Student: The target is a winged helix-turn-helix DNA-binding domain protein from unclassified Caudoviricetes.

Target sequence: MKNGMKYEYKTGQVFETKSYGKAEIVEYVNAYKVIIRFIDTGYVTSVRAECVRTGSIKDKMKPSVHGVGYIGSGPHKPSIGRVEYKKYKVWSAMLQRCYCEKYQKRSPTYIGCKVCDEWHNYQTFCEWFEENYPADGGDYALDKDLGCYGEVGKIYSPDTCVFVTRQVNTEEAHAKSWVAISPEGEIVNIYNLRKFCRDNKIDSPGMHAAMTGKKLEHKGWRKA

Starting binder: SEEFERLGERLVRELEGFLSPESIREFRESYEPTEEGLQRARVLLRRLAGENDLDEEEARRFFKAFRRHMRDTRRLRREERRRRRRRRR

Predicted starting complex, target first:
């Protein structure tokens, strides 16, 4: 190239970037359009030849958020200035719950939880967020637990998640509990009565009858 | 209005395989396609799933239908808001 630079930009040439390791020139079109590929992630983008020389090129596919999430290529930004968008806060908190060991030590119910592969890409999550976050100015929490059990209940995905109000989320956890007295006299909150009965090998119709007051007790369990 | 009612009827049809006629009637009488109505419906449907003794697989399908309904209702509301803004121009 003759644009005041001594470089020759060859297909297959590998160069160092400042922060994202090595990249390869896929195609030199002109000084304003050089197609490159990052070696570590395979991310392909178009840059000016100057960016190849300086190495000032961002790999949008490099995982950086809790070791799993990446911003990706697309219109959704994590912030405007120094203020993070709500969609980014929700996305990053979800990744934190699933992949941050310090967080899980304080909240062990998230151990084993995962985020579906598509939502590792912030752009894909934001597309879902924009279609699902209520536009009424309210404050909503991401909930993956509505009707999801076993391994499905451990996965954040478009199929398992909805937005709910924080007040309803708190009231739901409390109000959807059945409150029972165990055979030993302890007060026990039961989230899913049918599942509880299965896990403890208790006849579900009999237990339901006790919890609704149709019977005084079932296998020593009583309505509180 | 008519679009929201059509979504609501779709939901009811999907729930009829899981809930007694009495439970369906209770749902129909209380349900509104507002954000507050969706949240009240969430609470109600969890109670009705328990009262109708849905097993884990049934509950999964039942709440999948409701989650889809929530998503579609919110999408429709967003589309309606966009249509209003275009008309005011």
């Amino acid at each position: 190239m003759k644009n005041g630079m001594k470089y020759e930009y060859k297909t297959g040439q590998v160069f160092e970037t400042k922060s994202y390791g090595k990249a390869e020139i896929v195609e030199y079109v002109n000084a304003y359009k050089v197609i490159i590929r990052f070696i570590d992630t395979g991310y392909v983008t178009s840059v000016r030849a100057e960016c190849v020389r300086t190495g000032s090129i961002k790999d949008k596919m490099k995982p950086s958020v809790h070791g799993v999430g990446y911003i990706g290529s697309g219109p959704h930004k994590p912030s405007i200035g120094r203020v993070e968008y709500k969609k980014y806060k929700v996305w990053s908190a979800m990744l934190q719950r699933c992949y941050c060991e310090k967080y899980q030590k304080r909240s062990p119910t998230y151990i084993g939880c995962k985020v579906c592969d598509e939502w590792h890409n912030y752009q894909t999550f934001c597309e879902w967020f924009e279609e699902n976050y209520p536009a009424d100015g309210g404050d909503y929490a991401l909930d993956k637990d509505l009707g999801c059990y076993g391994e499905v209940g451990k996965i954040y995905s478009p199929d398992t998640c909805v937005f709910v109000t924080r007040q309803v989320n708190t009231e739901e956890a409390h109000a959807k509990s059945w409150v029972a007295i165990s055979p030993e006299g302890e007060i026990v909150n039961i989230y899913n009565l049918r599942k509880f009965c299965r896990d403890n090998k208790i006849d579900s119709p009999g237990m339901h009858a006790a919890m609704t007051g149709k019977k005084l007790e079932h296998k020593g369990w009583r309505k509180a | 209005s008519e679009e929201f009612e059509r979504l609501g009827e779709r939901l009811v049809r999907e729930l009829e395989g899981f809930l007694s006629p009495e439970s369906i009637r209770e749902f129909r009488e209380s349900y509104e396609p507002t954000e507050e109505g969706l949240q009240r419906a969430r609470v109600l449907l969890r109670r009705l799933a328990g009262e109708n003794d849905l097993d884990e697989e049934e509950a999964r399908r039942f709440f999948k239908a409701f989650r889809r309904h929530m998503r579609d209702t919110r999408r429709l509301r967003r589309e309606e808001r966009r249509r209003r803004r275009r008309r005011r121009r």

Tutor: Every structure and binding outcome here is a prediction, with no measured affinity behind it.

Student: What happens with D to E at position 53, in a binder loop, plus R to N at position 81, in helix 4?

Tutor: Predicted binding is about the same, so the starting binder remains our reference, the design each mutant builds on. Neither acid at 53 steadily contacts the target. N81 loses R81's packing and backbone hydrogen bond with target A135, which suggests these are dispensable.

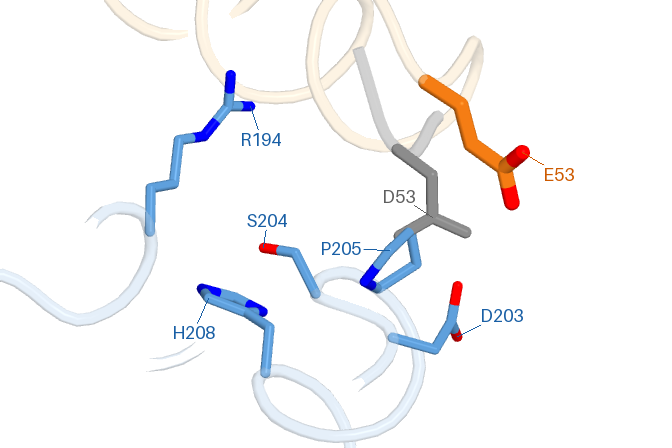
D to E at position 53 with target R194, D203 and H208, showing the old side chain in gray, the new in orange and target residues in blue. Dashes in these pictures mark polar contacts in a single prediction; only those that persist from model to model count as bonds in the text.

Student: And R to L at position 42, in helix 3?

Tutor: That is a predicted gain, and this mutant becomes the reference. Leucine gives up arginine's salt bridges to target D143 and E172 but still rests against L146 and V164. A compact hydrocarbon probably suits those nonpolar neighbors better than a charge that is costly to bury.

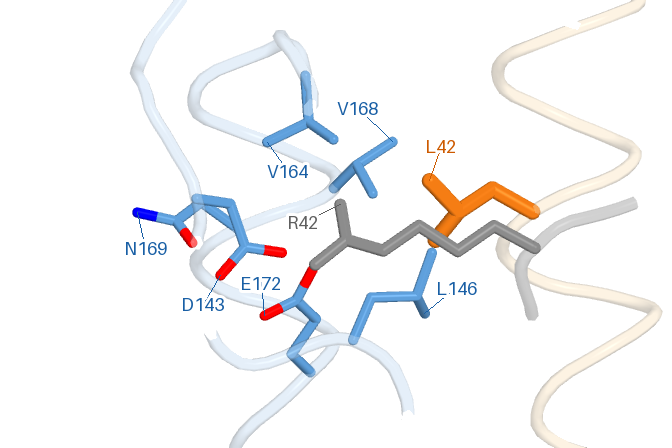
R to L at position 42, with target D143, L146, V164 and E172.

Student: What about E to M at position 35 with Q to M at position 39, both in helix 3?

Tutor: The modelled interaction gets weaker, so neither is kept. M35 holds target P134 but loses Y140. M39 meets target V164 and V168 but lacks the amide that hydrogen-bonds to the T165 backbone. Either swap could be responsible.

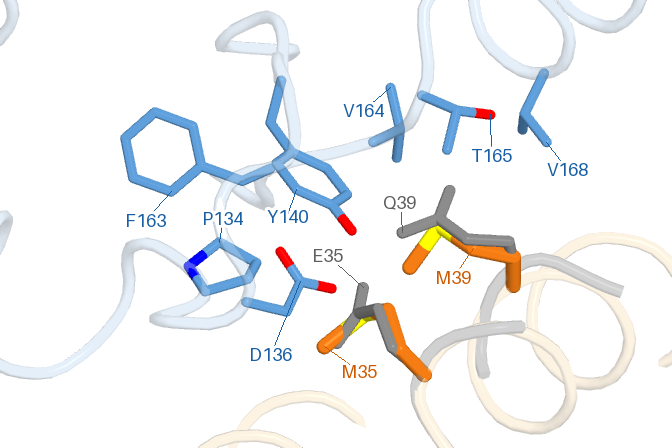
E to M at position 35 and Q to M at position 39, with target P134, Y140, V164 and T165.

Student: Suppose we combine E to L at position 51, in helix 3, and R to D at position 67, in helix 4?

Tutor: The predicted loss is large, and both are dropped. The mutant has no reliable placement on the target. In the reference, binder E51 makes no lasting contact, while R67 hydrogen-bonds to the backbone of target L146 and D159. Aspartate cannot donate such bonds and may repel D159, though the pair leaves the blame uncertain.

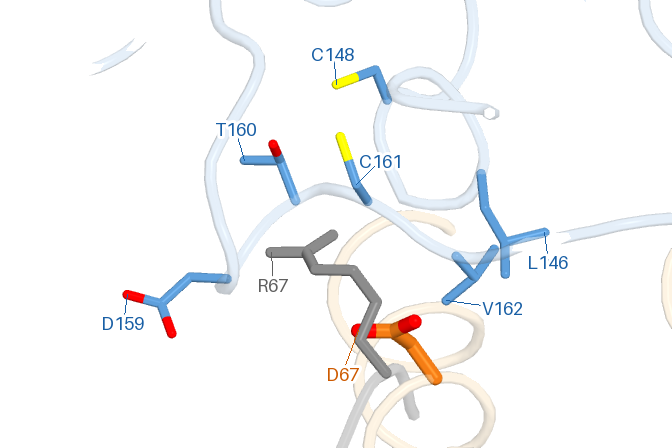
R to D at position 67, with target L146, D159 and V162.

Student: How does A to L at position 59, in helix 4, fare?

Tutor: The prediction hardly moves, and alanine stays. It only grazes target G147 and Y149, whereas leucine settles against the Y149 ring, apparently without net benefit.

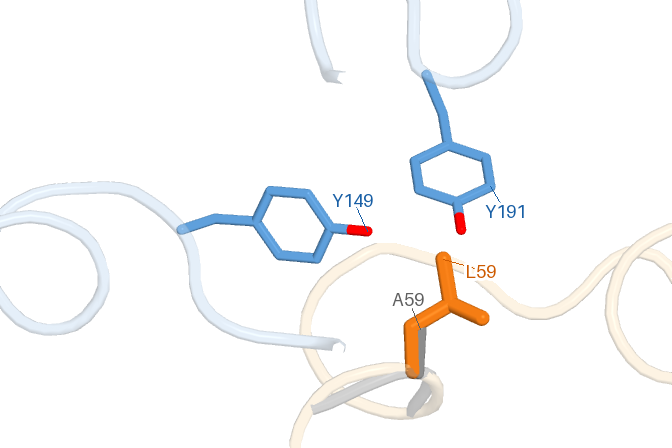
A to L at position 59, with target Y149 and Y191 and the old binder overlaid on the new pose.

Student: What does E to I at position 35 do?

Tutor: This mutant is less likely to bind, by the model, so glutamate stays. Isoleucine keeps target Y140 but trades P134 for D136, and binder F63, M70 and R74 each lose a contact. The branched, nonpolar side chain may shift how the binder sits.

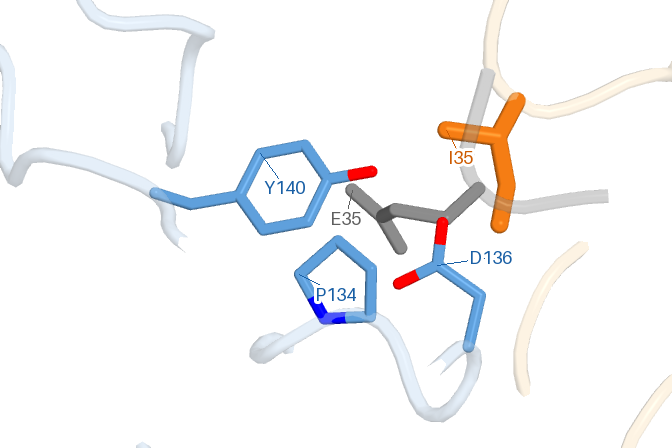
E to I at position 35, with target P134, D136 and Y140.

Student: And E to Y at position 35?

Tutor: It is predicted to bind more weakly and is set aside. Its placement is too uncertain to read contacts from. Perhaps the ring is too bulky for glutamate's spot beside target P134 and Y140.

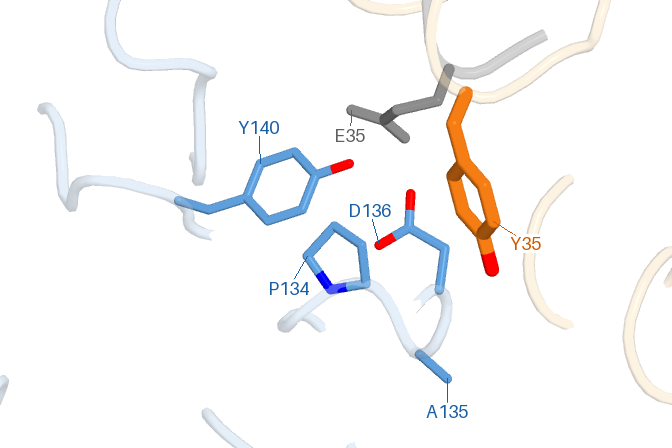
E to Y at position 35, with target P134, A135 and Y140.

Student: What comes of R to N at position 67?

Tutor: A predicted loss, so arginine remains. Asparagine hydrogen-bonds to the backbone of target P158 and D159, but loses the bond to L146 and the packing against T160 and V162. Arginine's reach seems to matter along with its ability to donate hydrogen bonds.

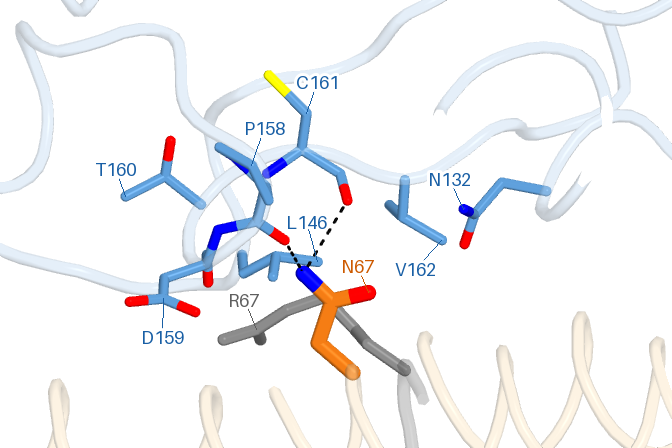
R to N at position 67, with target L146, P158, D159 and V162.

Student: How about E to D at position 56, in helix 4?

Tutor: The modelled interaction is essentially unchanged, and the reference stands. Glutamate only brushes target Y149, while aspartate lies against it and forms a salt bridge with K195. That bridge may barely repay the cost of displacing water.

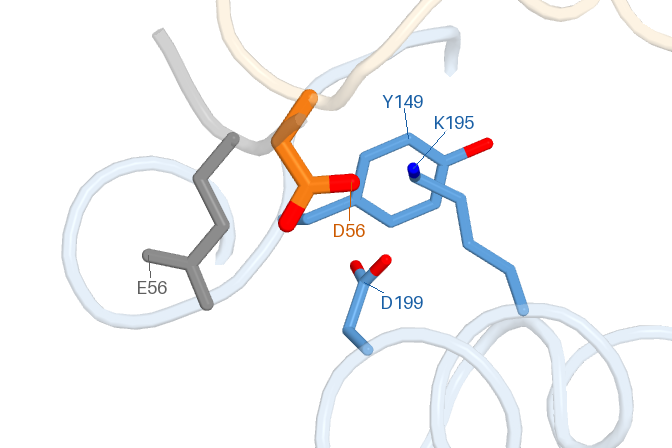
E to D at position 56, with target Y149 and K195.

Student: And M to V at position 70, in the same helix?

Tutor: It is about as likely to bind, by the model, so methionine stays. Methionine leans on target V162, which the shorter valine scarcely reaches, so close packing here appears to matter little.

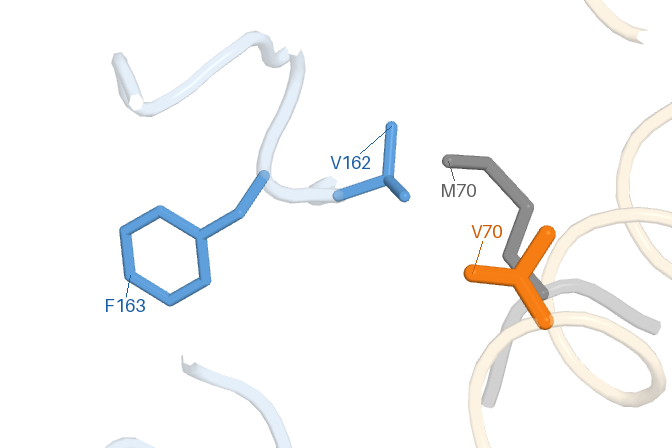
M to V at position 70, with target V162 and F163.

Student: What about F to L at position 63, also in helix 4?

Tutor: The modelled interaction gets weaker, and phenylalanine is retained. Its ring covers target L146 and G147, while leucine reaches only G147. Glycine leaves the backbone exposed, and a flat ring plausibly spans that surface better.

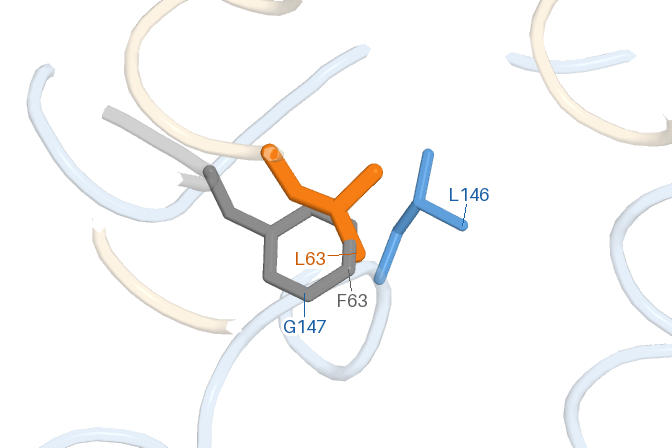
F to L at position 63, with target L146 and G147.

Student: What follows from R to Q at position 77, further along helix 4?

Tutor: This mutant is predicted to bind more tightly and becomes the reference, keeping L42. R77 has no stable contact and Q77 merely skims target A135, while binder R81 adds packing against target D136. Removing a charge may ease repulsion in this arginine-rich helix, but the contacts explain little.

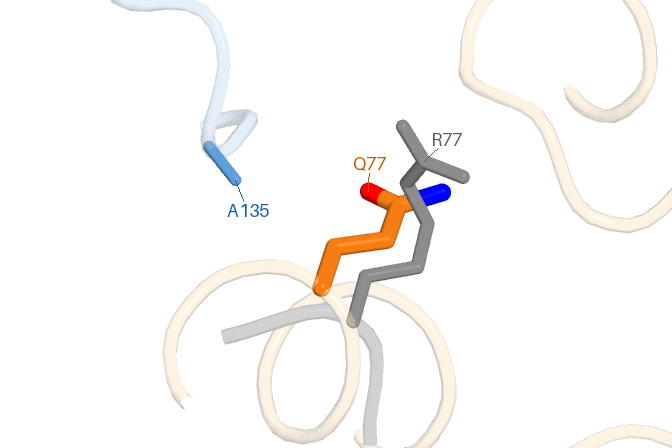
R to Q at position 77, with target A135.

Student: And R to L at position 81?

Tutor: There is no clear predicted gain or loss, so arginine stays. Leucine gives up the backbone hydrogen bond to target A135 and the packing with D136, leaving only a glancing touch on A135. As with asparagine, the lost contacts seem expendable.

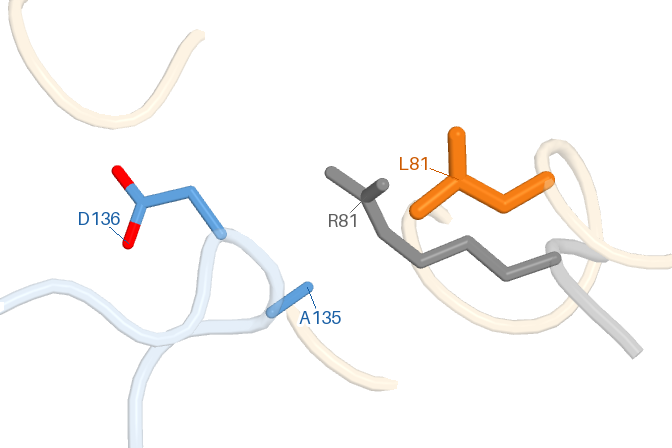
R to L at position 81, with target A135 and D136.

Student: Suppose we pair L to F at position 42 with F to W at position 63?

Tutor: By the model, that mutant is less likely to bind, and neither swap is kept. F42 retains target L146 and V168 but trades V164 for E172, while W63 still covers L146 and G147. Both larger residues may crowd L146, though their effects cannot be separated.

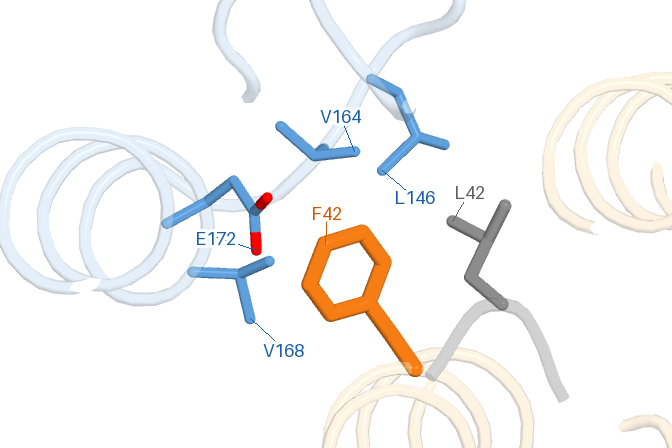
L to F at position 42, with target L146, V164, V168 and E172.

Student: How does V to Q at position 43, in helix 3, turn out?

Tutor: It brings a predicted loss, so valine stays. Valine lightly touches target V168, whereas glutamine presses against it and hydrogen-bonds to E171. Binder R78 loses its packing with target A135, but the contacts offer no clear explanation.

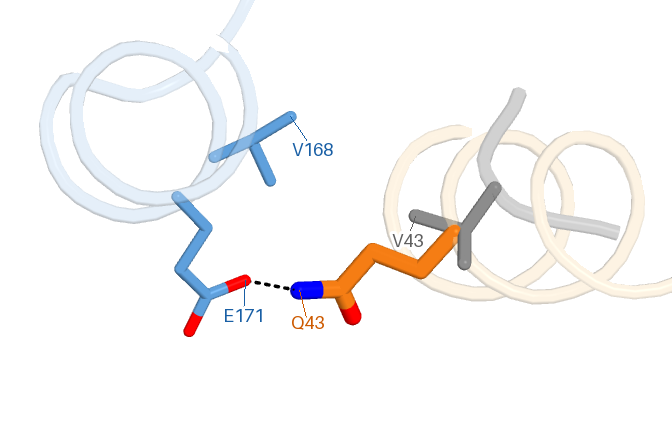
V to Q at position 43, with target V168 and E171.

Student: What about E to R at position 5, in helix 1, with G to E at position 50, in helix 3?

Tutor: The modelled interaction gets much stronger, and both swaps enter the reference. Position 5 has no steady contact either way, and E50 just grazes target Y149, where glycine has no steady partner. Elsewhere, binder Q39 gains a hydrogen bond to the target's F163 backbone and binder V43 settles against V168 and E172, while binder L42, R46 and E56 each lose some packing. Replacing glycine may stabilize helix 3, but neither swap can be credited alone.

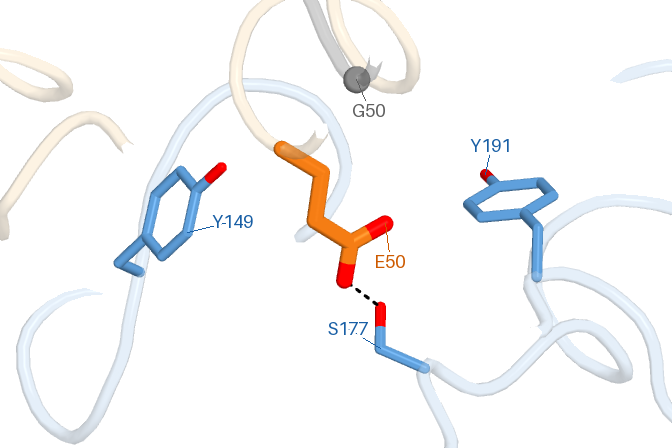
G to E at position 50, with target Y149, S177 and Y191.

Student: Which design is best overall?

Tutor: That mutant, which carries R5, L42, E50 and Q77 and is predicted to bind far more tightly than the start, with a confidently modelled interface.

Final binder: SEEFRRLGERLVRELEGFLSPESIREFRESYEPTEEGLQRALVLLRRLAEENDLDEEEARRFFKAFRRHMRDTRRLQREERRRRRRRRR

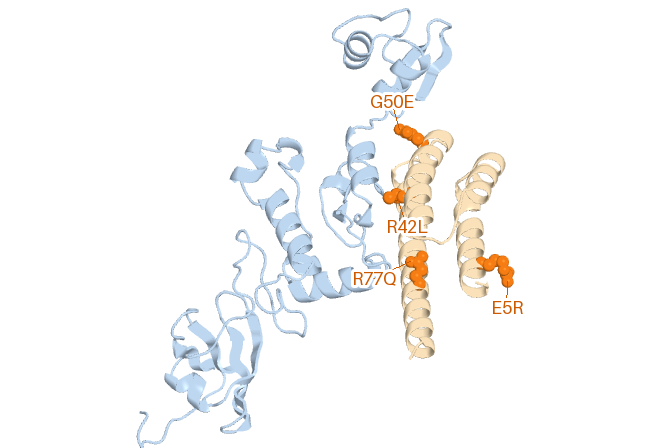
The final complex, with the target in pale blue, the binder in pale orange and side chains that differ from the start as orange spheres.

Student: So what does this target want from a binder?

Tutor: The predictions favor helices 3 and 4 combining nonpolar packing with hydrogen bonds to the backbone of the target's loops. They prefer leucine over arginine at binder position 42, beside target L146, and phenylalanine at 63, over target G147. Position 67 does best with arginine, a long donor that reaches the backbone around target D159, and 35 with glutamate, beside target P134 and Y140. Valine is favored at 43 and neutral glutamine at 77. Keeping Q39 and adding R5 with E50 are supported only by paired swaps.

They disfavor shortening 67, isoleucine or tyrosine at 35, glutamine at 43, leucine at 63, and enlarging 42 and 63 together. Binder positions 53, 56, 59, 70 and 81 tolerate the swaps tried, and an added contact does not by itself bring a predicted gain.